A lysine flanked by two methionines, the motif where proteins of this family typically carry their cofactor, marks the site studied here. The target is a bacterial biotin/lipoyl-binding carrier protein, possibly a single domain of it, and the binder is a 113-residue nanobody. Every structure and outcome below comes from computation, and none from experiment.

Target sequence: MEDGFPVRAELPGTVAAVLVTAGSEVEAGATLVLLDSMKMEIPVLAPRAGHVRRVVVGPGDRLQQGDLVAVLDPALT

Starting binder: EVQLVESGGGVVQPGGSLRLSCVASRITGIIKYLAWYRQTPGNQRDWLATISLDGSASYADSVKGRFTVSRDNAKNTVYLQMNSLRPEDTALYYCRDLIRNYWGQGTLVTVSS

In silico complex, binder last:
């Protein structure tokens, strides 16, 4: 079973860009994905530092609030 | 340090109206994208509306036509005008800076007869 931290869309939108890949290291507040919501480009942010285990969305995907975007693992310290 | 403060919540009868305000601190600066959310006990925060710096807005279907978001950039304030309120609109209402991920403390809206 995967114990990673899920990152979910917090509003509806279409994926405009994916800015990270599996293995990327991210800080809290880093943008993982950009959503197009009525011509607004809204970031999906990392809620904590870590590394990206996987990204489950791609450009053009239509998301609703709550849809899984990525899974993070804790940062190695 | 508080970056966003909601106000304007209260008790109102079904069919009534309220206007919520979200005031950003001067240190916070101009908010590019601001969203309103609401939360009932035991549930996650539901997205309601987003407004951009230029005043363009989008709305969740559940509130479209009843709620209007607007902003006054000179006051660094965003408003949520809520009309035709229903008991299911009872919730704690939050504003959020979508770029910096700031949240306000919430303001309670109760719709009951």
């Amino acid at each position: 079973m995967e114990d990673g931290f899920p990152v979910r869309a917090e509003l509806p939108g279409t994926v405009a860009a994916v800015l990270v890949t599996a293995g990327s290291e991210v800080e809290a507040g880093a943008t993982l994905v950009l959503l197009d919501s009525m011509k607004m480009e809204i970031p999906v942010l990392a809620p904590r530092a870590g590394h990206v285990r996987r990204v489950v969305v791609g450009p053009g995907d239509r998301l609703q609030q709550g849809d899984l975007v990525a899974v993070l693992d804790p940062a190695l310290t | 340090e508080v970056q966003l403060v909601e106000s304007g919540g209260g008790v109102v009868q079904p069919g009534g109206s309220l206007r919520l305000s979200c005031v950003a601190s001067r240190i916070t600066g101009i908010i590019k994208y601001l969203a309103w959310y609401r939360q009932t006990p035991g549930n996650q925060r539901d997205w309601l509306a987003t407004i951009s710096l230029d005043g363009s807005a989008s709305y969740a279907d559940s509130v479209k036509g009843r709620f209007t978001v607007s902003r006054d950039n000179a006051k660094n304030t965003v408003y949520l005008q809520m009309n035709s309120l229903r008991p299911e609109d009872t919730a704690l209402y939050y504003c959020r800076d979508l770029i910096r991920n700031y949240w306000g403390q919430g303001t309670l809206v109760t719709v009951s007869s």

Residues are numbered sequentially along each chain, not by an antibody scheme. At the start, the binder's Y33 in CDR1 lies against target M40, E41 and I42 and hydrogen bonds to the E41 backbone. CDR2 meets target M38 and M40. CDR3 reaches target I42, P43 and L45, and its R96 forms a salt bridge with target E10. From the framework, Y37 hydrogen bonds to the backbone of target E10, R45 and W47 bond through their backbones to target Q65, and W47 covers target L11 and P12.

Each step is compared with the parent sequence, the best design so far, which stays in place unless a variant beats it.

Y33R/R96K/L98Q seems to hurt predicted binding badly. The variant has no reliable modelled pose, so its contacts are unknown. The changes put charged or polar groups where Y33 and L98 met target I42, and alter the salt bridge to target E10. Any of them could be responsible.

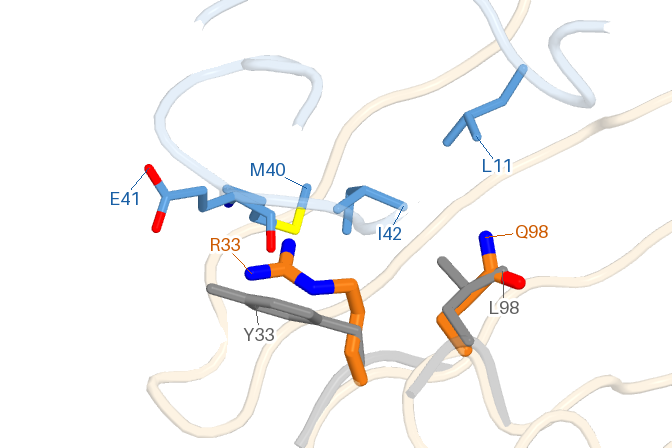
Y33R and L98Q, laid onto the parent's pose near target M40, E41 and I42, with old side chains gray, new ones orange and target residues blue. Only one of the repeated predictions is pictured each time, with dashes for its possible hydrogen bonds; the text goes by what most predictions agree on, which may be fewer bonds.

Y33I/T50I/S52W likely disfavors complex formation strongly, again leaving no trustworthy pose. All three positions border target M40 in the parent. Isoleucine lacks the tyrosine's ring and hydroxyl, and tryptophan may crowd the space serine occupied.

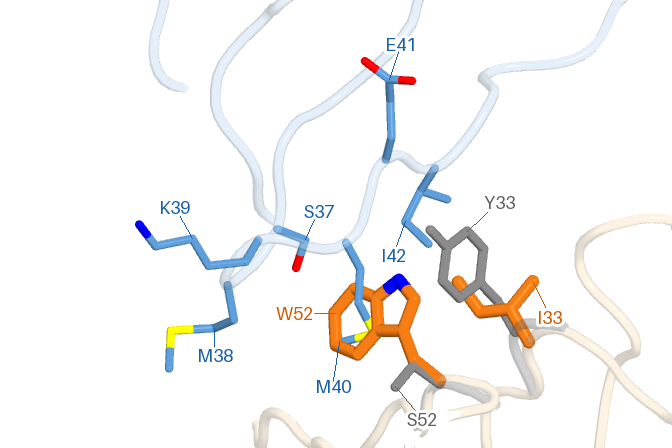
Y33I and S52W, superimposed on the parent's pose beside target M38 through I42.

The binder carrying I51R/A57T/I99Y is predicted to fall far short of the parent and cannot be placed with confidence. In the parent, I51 only grazes target M40, A57 has no stable partner, and I99 rests on target P43. Position 51 usually faces a nanobody's core, so arginine might disturb the fold.

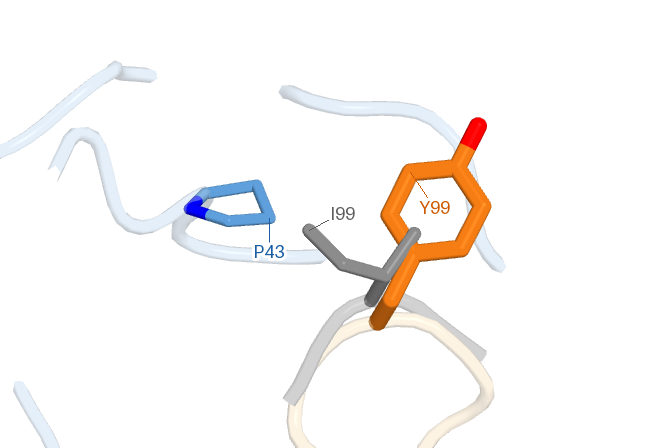
I99Y beside target P43.

In the S52T/S58A/I99L variant, the modelled interaction is weakened. T52 and T50 pick up target M38, and A58 keeps it. However, L99 leaves target P43, while Y33 loses its packing on target E41 and I42 and its hydrogen bond. The extra contact around the methionines apparently cannot pay for these losses along the strand.

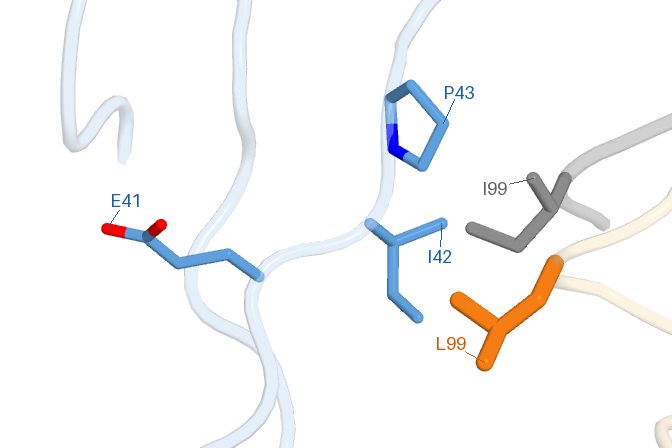
I99L near target E41, I42 and P43.

The likely effect of S58G/I99T/N101M is stronger predicted binding, and this variant becomes the parent. G58 now only brushes the target's methionines, and T99 stays on target P43. In CDR3, M101 keeps the asparagine's contact with target L45 and extends to P47. A flexible nonpolar chain suits that surface, though its contribution is not isolated.

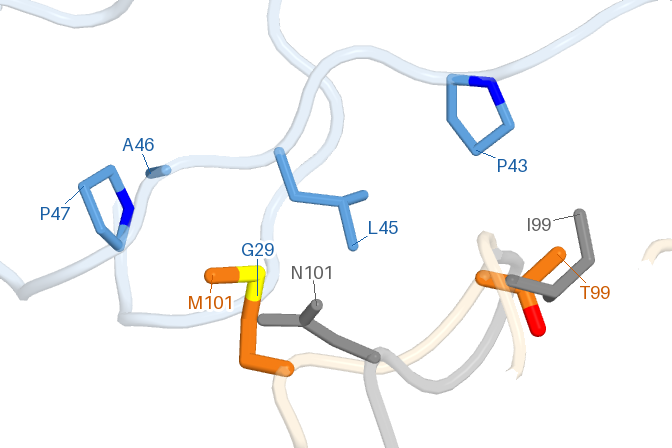
N101M and I99T with target P43, L45 and P47.

S56Y/Y59V/T99I seems to help predicted binding greatly, and all three changes are carried forward. Serine at 56 scarcely reached target M40, whereas tyrosine lies against both K39 and M40. An aromatic ring can cover the long hydrocarbon portions of these side chains, making it the most plausible source of the gain. Position 59 remains marginal at target M38, and the restored I99 still meets target P43.

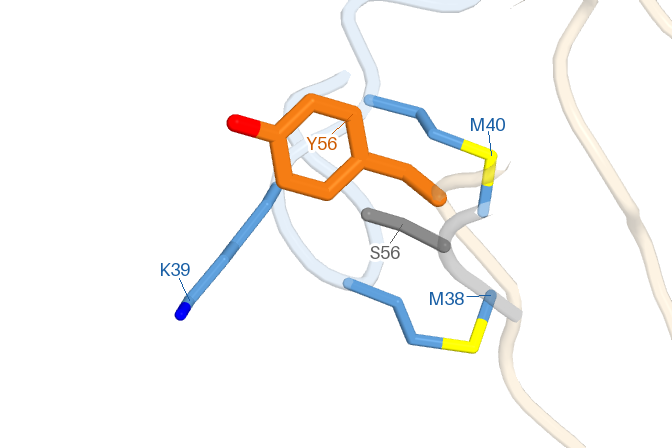
S56Y with target M38, K39 and M40.

G58S/M101D likely disfavors complex formation by a wide margin. S58 regains target M38, but the binder's W47 loses its own contact with that residue. D101 gives up target P47 and hardly reaches L45. A short, charged side chain is probably a poor partner for this nonpolar patch, although the serine may share the blame.

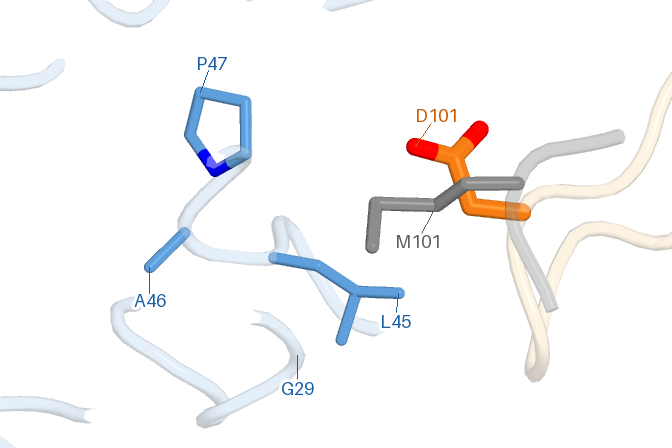
M101D near target L45, A46 and P47.

With Y33N/A57G/I99V, the binder is expected to perform far below the parent. Y33 spanned target M40 through P43, but asparagine retains only M40 and drops the hydrogen bond. V99 loses target P43, and G57 stays peripheral. Although T50 gains target M38, Y56 slips off target M40 and M101 off target P47, suggesting that shorter side chains loosen the wider interface.

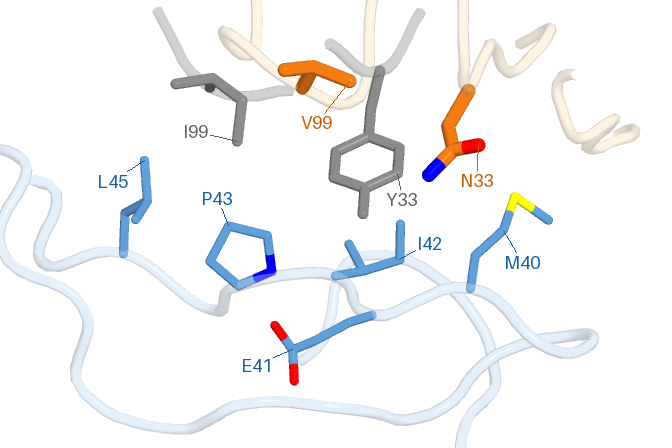
Y33N and I99V along target M40 through L45.

In the Y33Q/V59P variant, the predicted interaction is greatly weakened, and no dependable pose emerges. Glutamine can form hydrogen bonds but offers the target strand no ring. V59 barely met target M38, yet proline there could distort the binder's backbone.

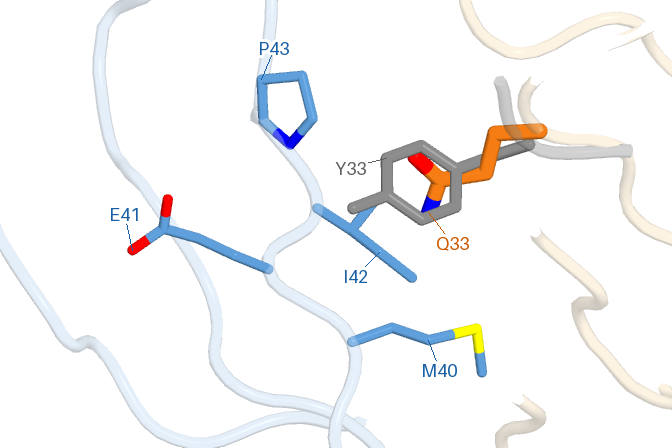
Y33Q, placed on the parent's pose against target M40 through P43.

The likely effect of Y33W/Y56Q is much weaker predicted binding, with the docking again uncertain. Tryptophan is aromatic but may be too broad for the tyrosine's place on the strand. Glutamine also removes the ring that covered target K39 and M40, so the causes cannot be separated.

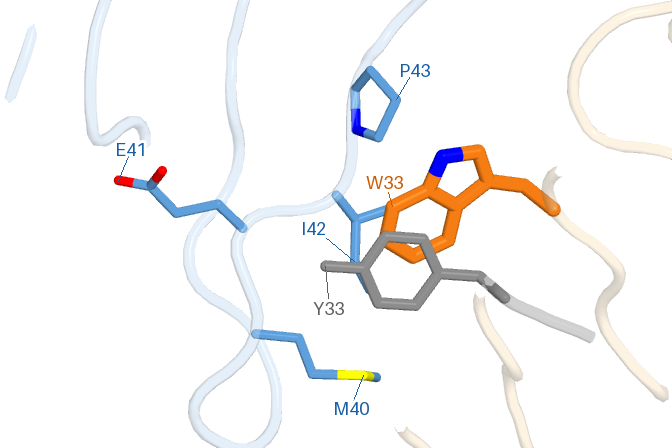
Y33W beside target M40 through P43.

Y33F/T50L/Y56K seems to make little difference to predicted binding, so the parent stays. F33 keeps target M40, I42 and P43 but loses E41 and the hydrogen bond, as expected without a hydroxyl. K56 keeps target M40 and loses K39. Meanwhile L50 reaches target L11, M38, M40 and I42, where threonine met only M40. Better nonpolar packing may be offsetting the losses.

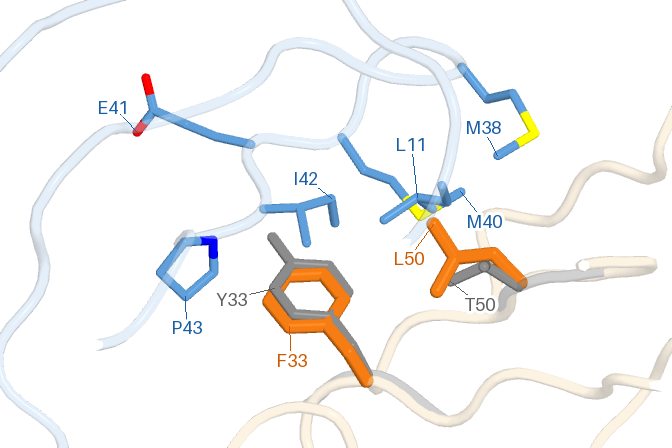
Y33F and T50L with target L11, M38 and M40 through P43.

Y33I/I51V/S52V likely disfavors complex formation heavily, and the variant finds no convincing pose. The valines alter positions that lay near target M40. More suggestive is the loss of the flat ring at 33, which a branched aliphatic side chain may be unable to replace.

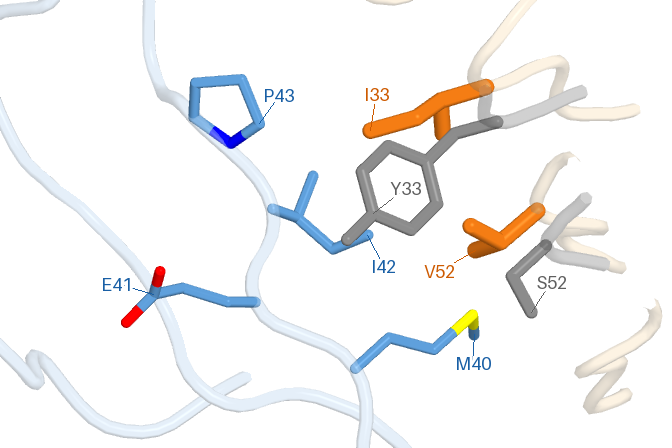
Y33I and S52V near target M40 through P43.

The binder with Y33L/S52Y is predicted to trail the parent badly, and its placement is unresolved. Both original residues touched target M40. Leucine keeps position 33 hydrophobic but probably cannot cover the strand as tyrosine does, and a ring added at 52 brings no rescue.

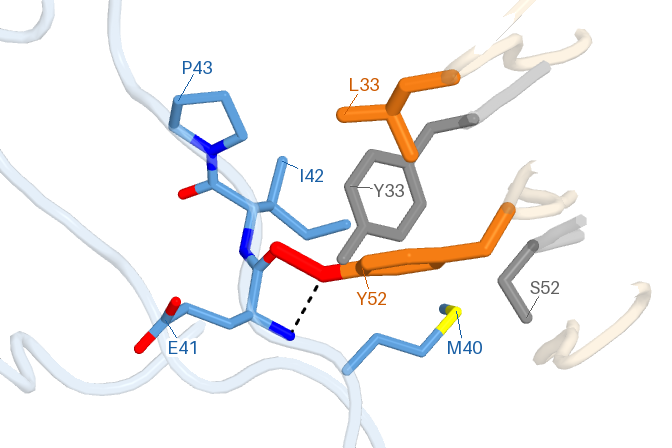
Y33L and S52Y alongside target M40 through P43.

In the I30P/T50I variant, the modelled interaction is strengthened, and both changes join the parent. Position 30 in CDR1 has no lasting target contact before or after. I50 expands from target M40 alone to L11, M38, M40 and I42, plausibly filling a hydrophobic hollow, though an indirect effect of proline remains possible. T50I also appeared in the second step, which suggests its companions caused that loss.

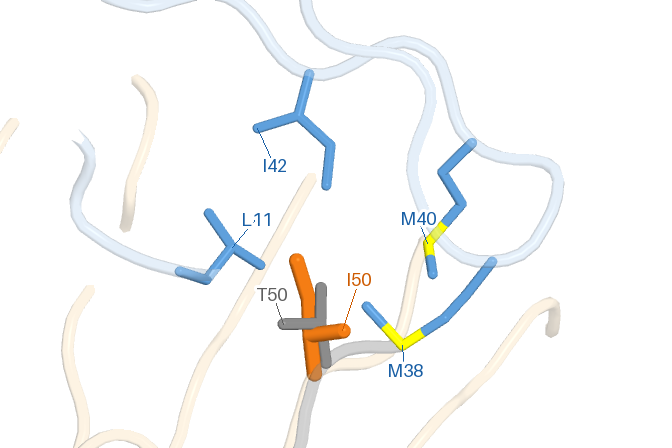
T50I among target L11, M38, M40 and I42.

The likely effect of I50L/S52Y/Y56H is weaker predicted binding. L50 keeps the same target partners as isoleucine. Y52, despite its size, makes less contact with target M40 than serine did, and H56 holds M40 but loses target K39. The cost therefore probably lies at 52 or 56.

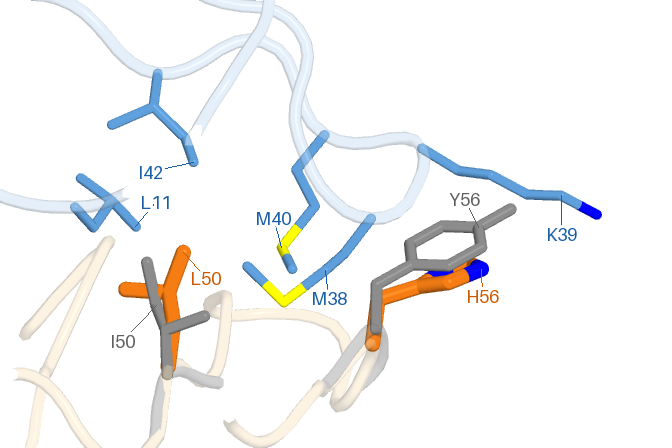
I50L and Y56H with target L11, M38, K39, M40 and I42.

I50F/Y56M/R96N seems to hurt predicted binding severely, leaving no credible pose. Phenylalanine may overfill the space around I50, methionine removes the ring beside target K39, and neutral asparagine cannot form the salt bridge with target E10.

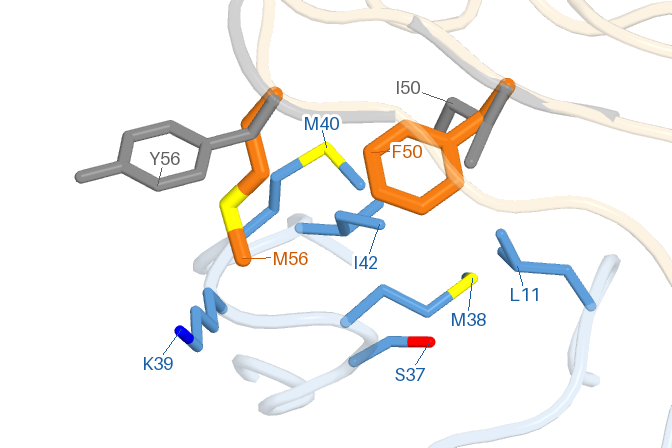
I50F and Y56M, overlaid on the parent's pose near target L11, M38, K39, M40 and I42.

The best design overall is the parent produced by I30P/T50I. It carries I30P/T50I/S56Y/S58G/Y59V/N101M relative to the start, has a confidently modelled interface, and is predicted to bind far better.

Final binder: EVQLVESGGGVVQPGGSLRLSCVASRITGPIKYLAWYRQTPGNQRDWLAIISLDGYAGVADSVKGRFTVSRDNAKNTVYLQMNSLRPEDTALYYCRDLIRMYWGQGTLVTVSS

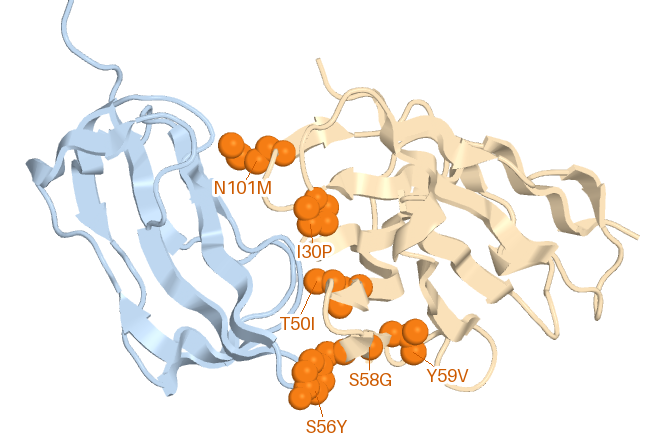
The final complex, with the target pale blue, the binder pale orange and side chains that differ from the start as orange spheres.

For this target, the predictions favor close nonpolar packing around its M40 and along the adjoining strand, supported by a few polar anchors. On the binder, they favor tyrosine at 33, which covers that strand and bonds to the backbone of target E41. Phenylalanine is the only replacement seen without a large loss. They also favor isoleucine or perhaps leucine at 50 for the cluster around target L11 and I42, a small serine at 52, and tyrosine at 56 over target K39 and M40. In CDR3, the preferred residues are isoleucine at 99 for target P43, with threonine tolerated, and methionine at 101 for target L45 and P47. Every improved design keeps the R96 salt bridge to target E10 and the framework residues Y37, R45 and W47.

The predictions argue against nonaromatic or oversized residues at 33, bulky rings at 50 or 52, replacing R96, and an acidic residue at 101. Because every step combines changes, these preferences are inferences from the pattern as a whole.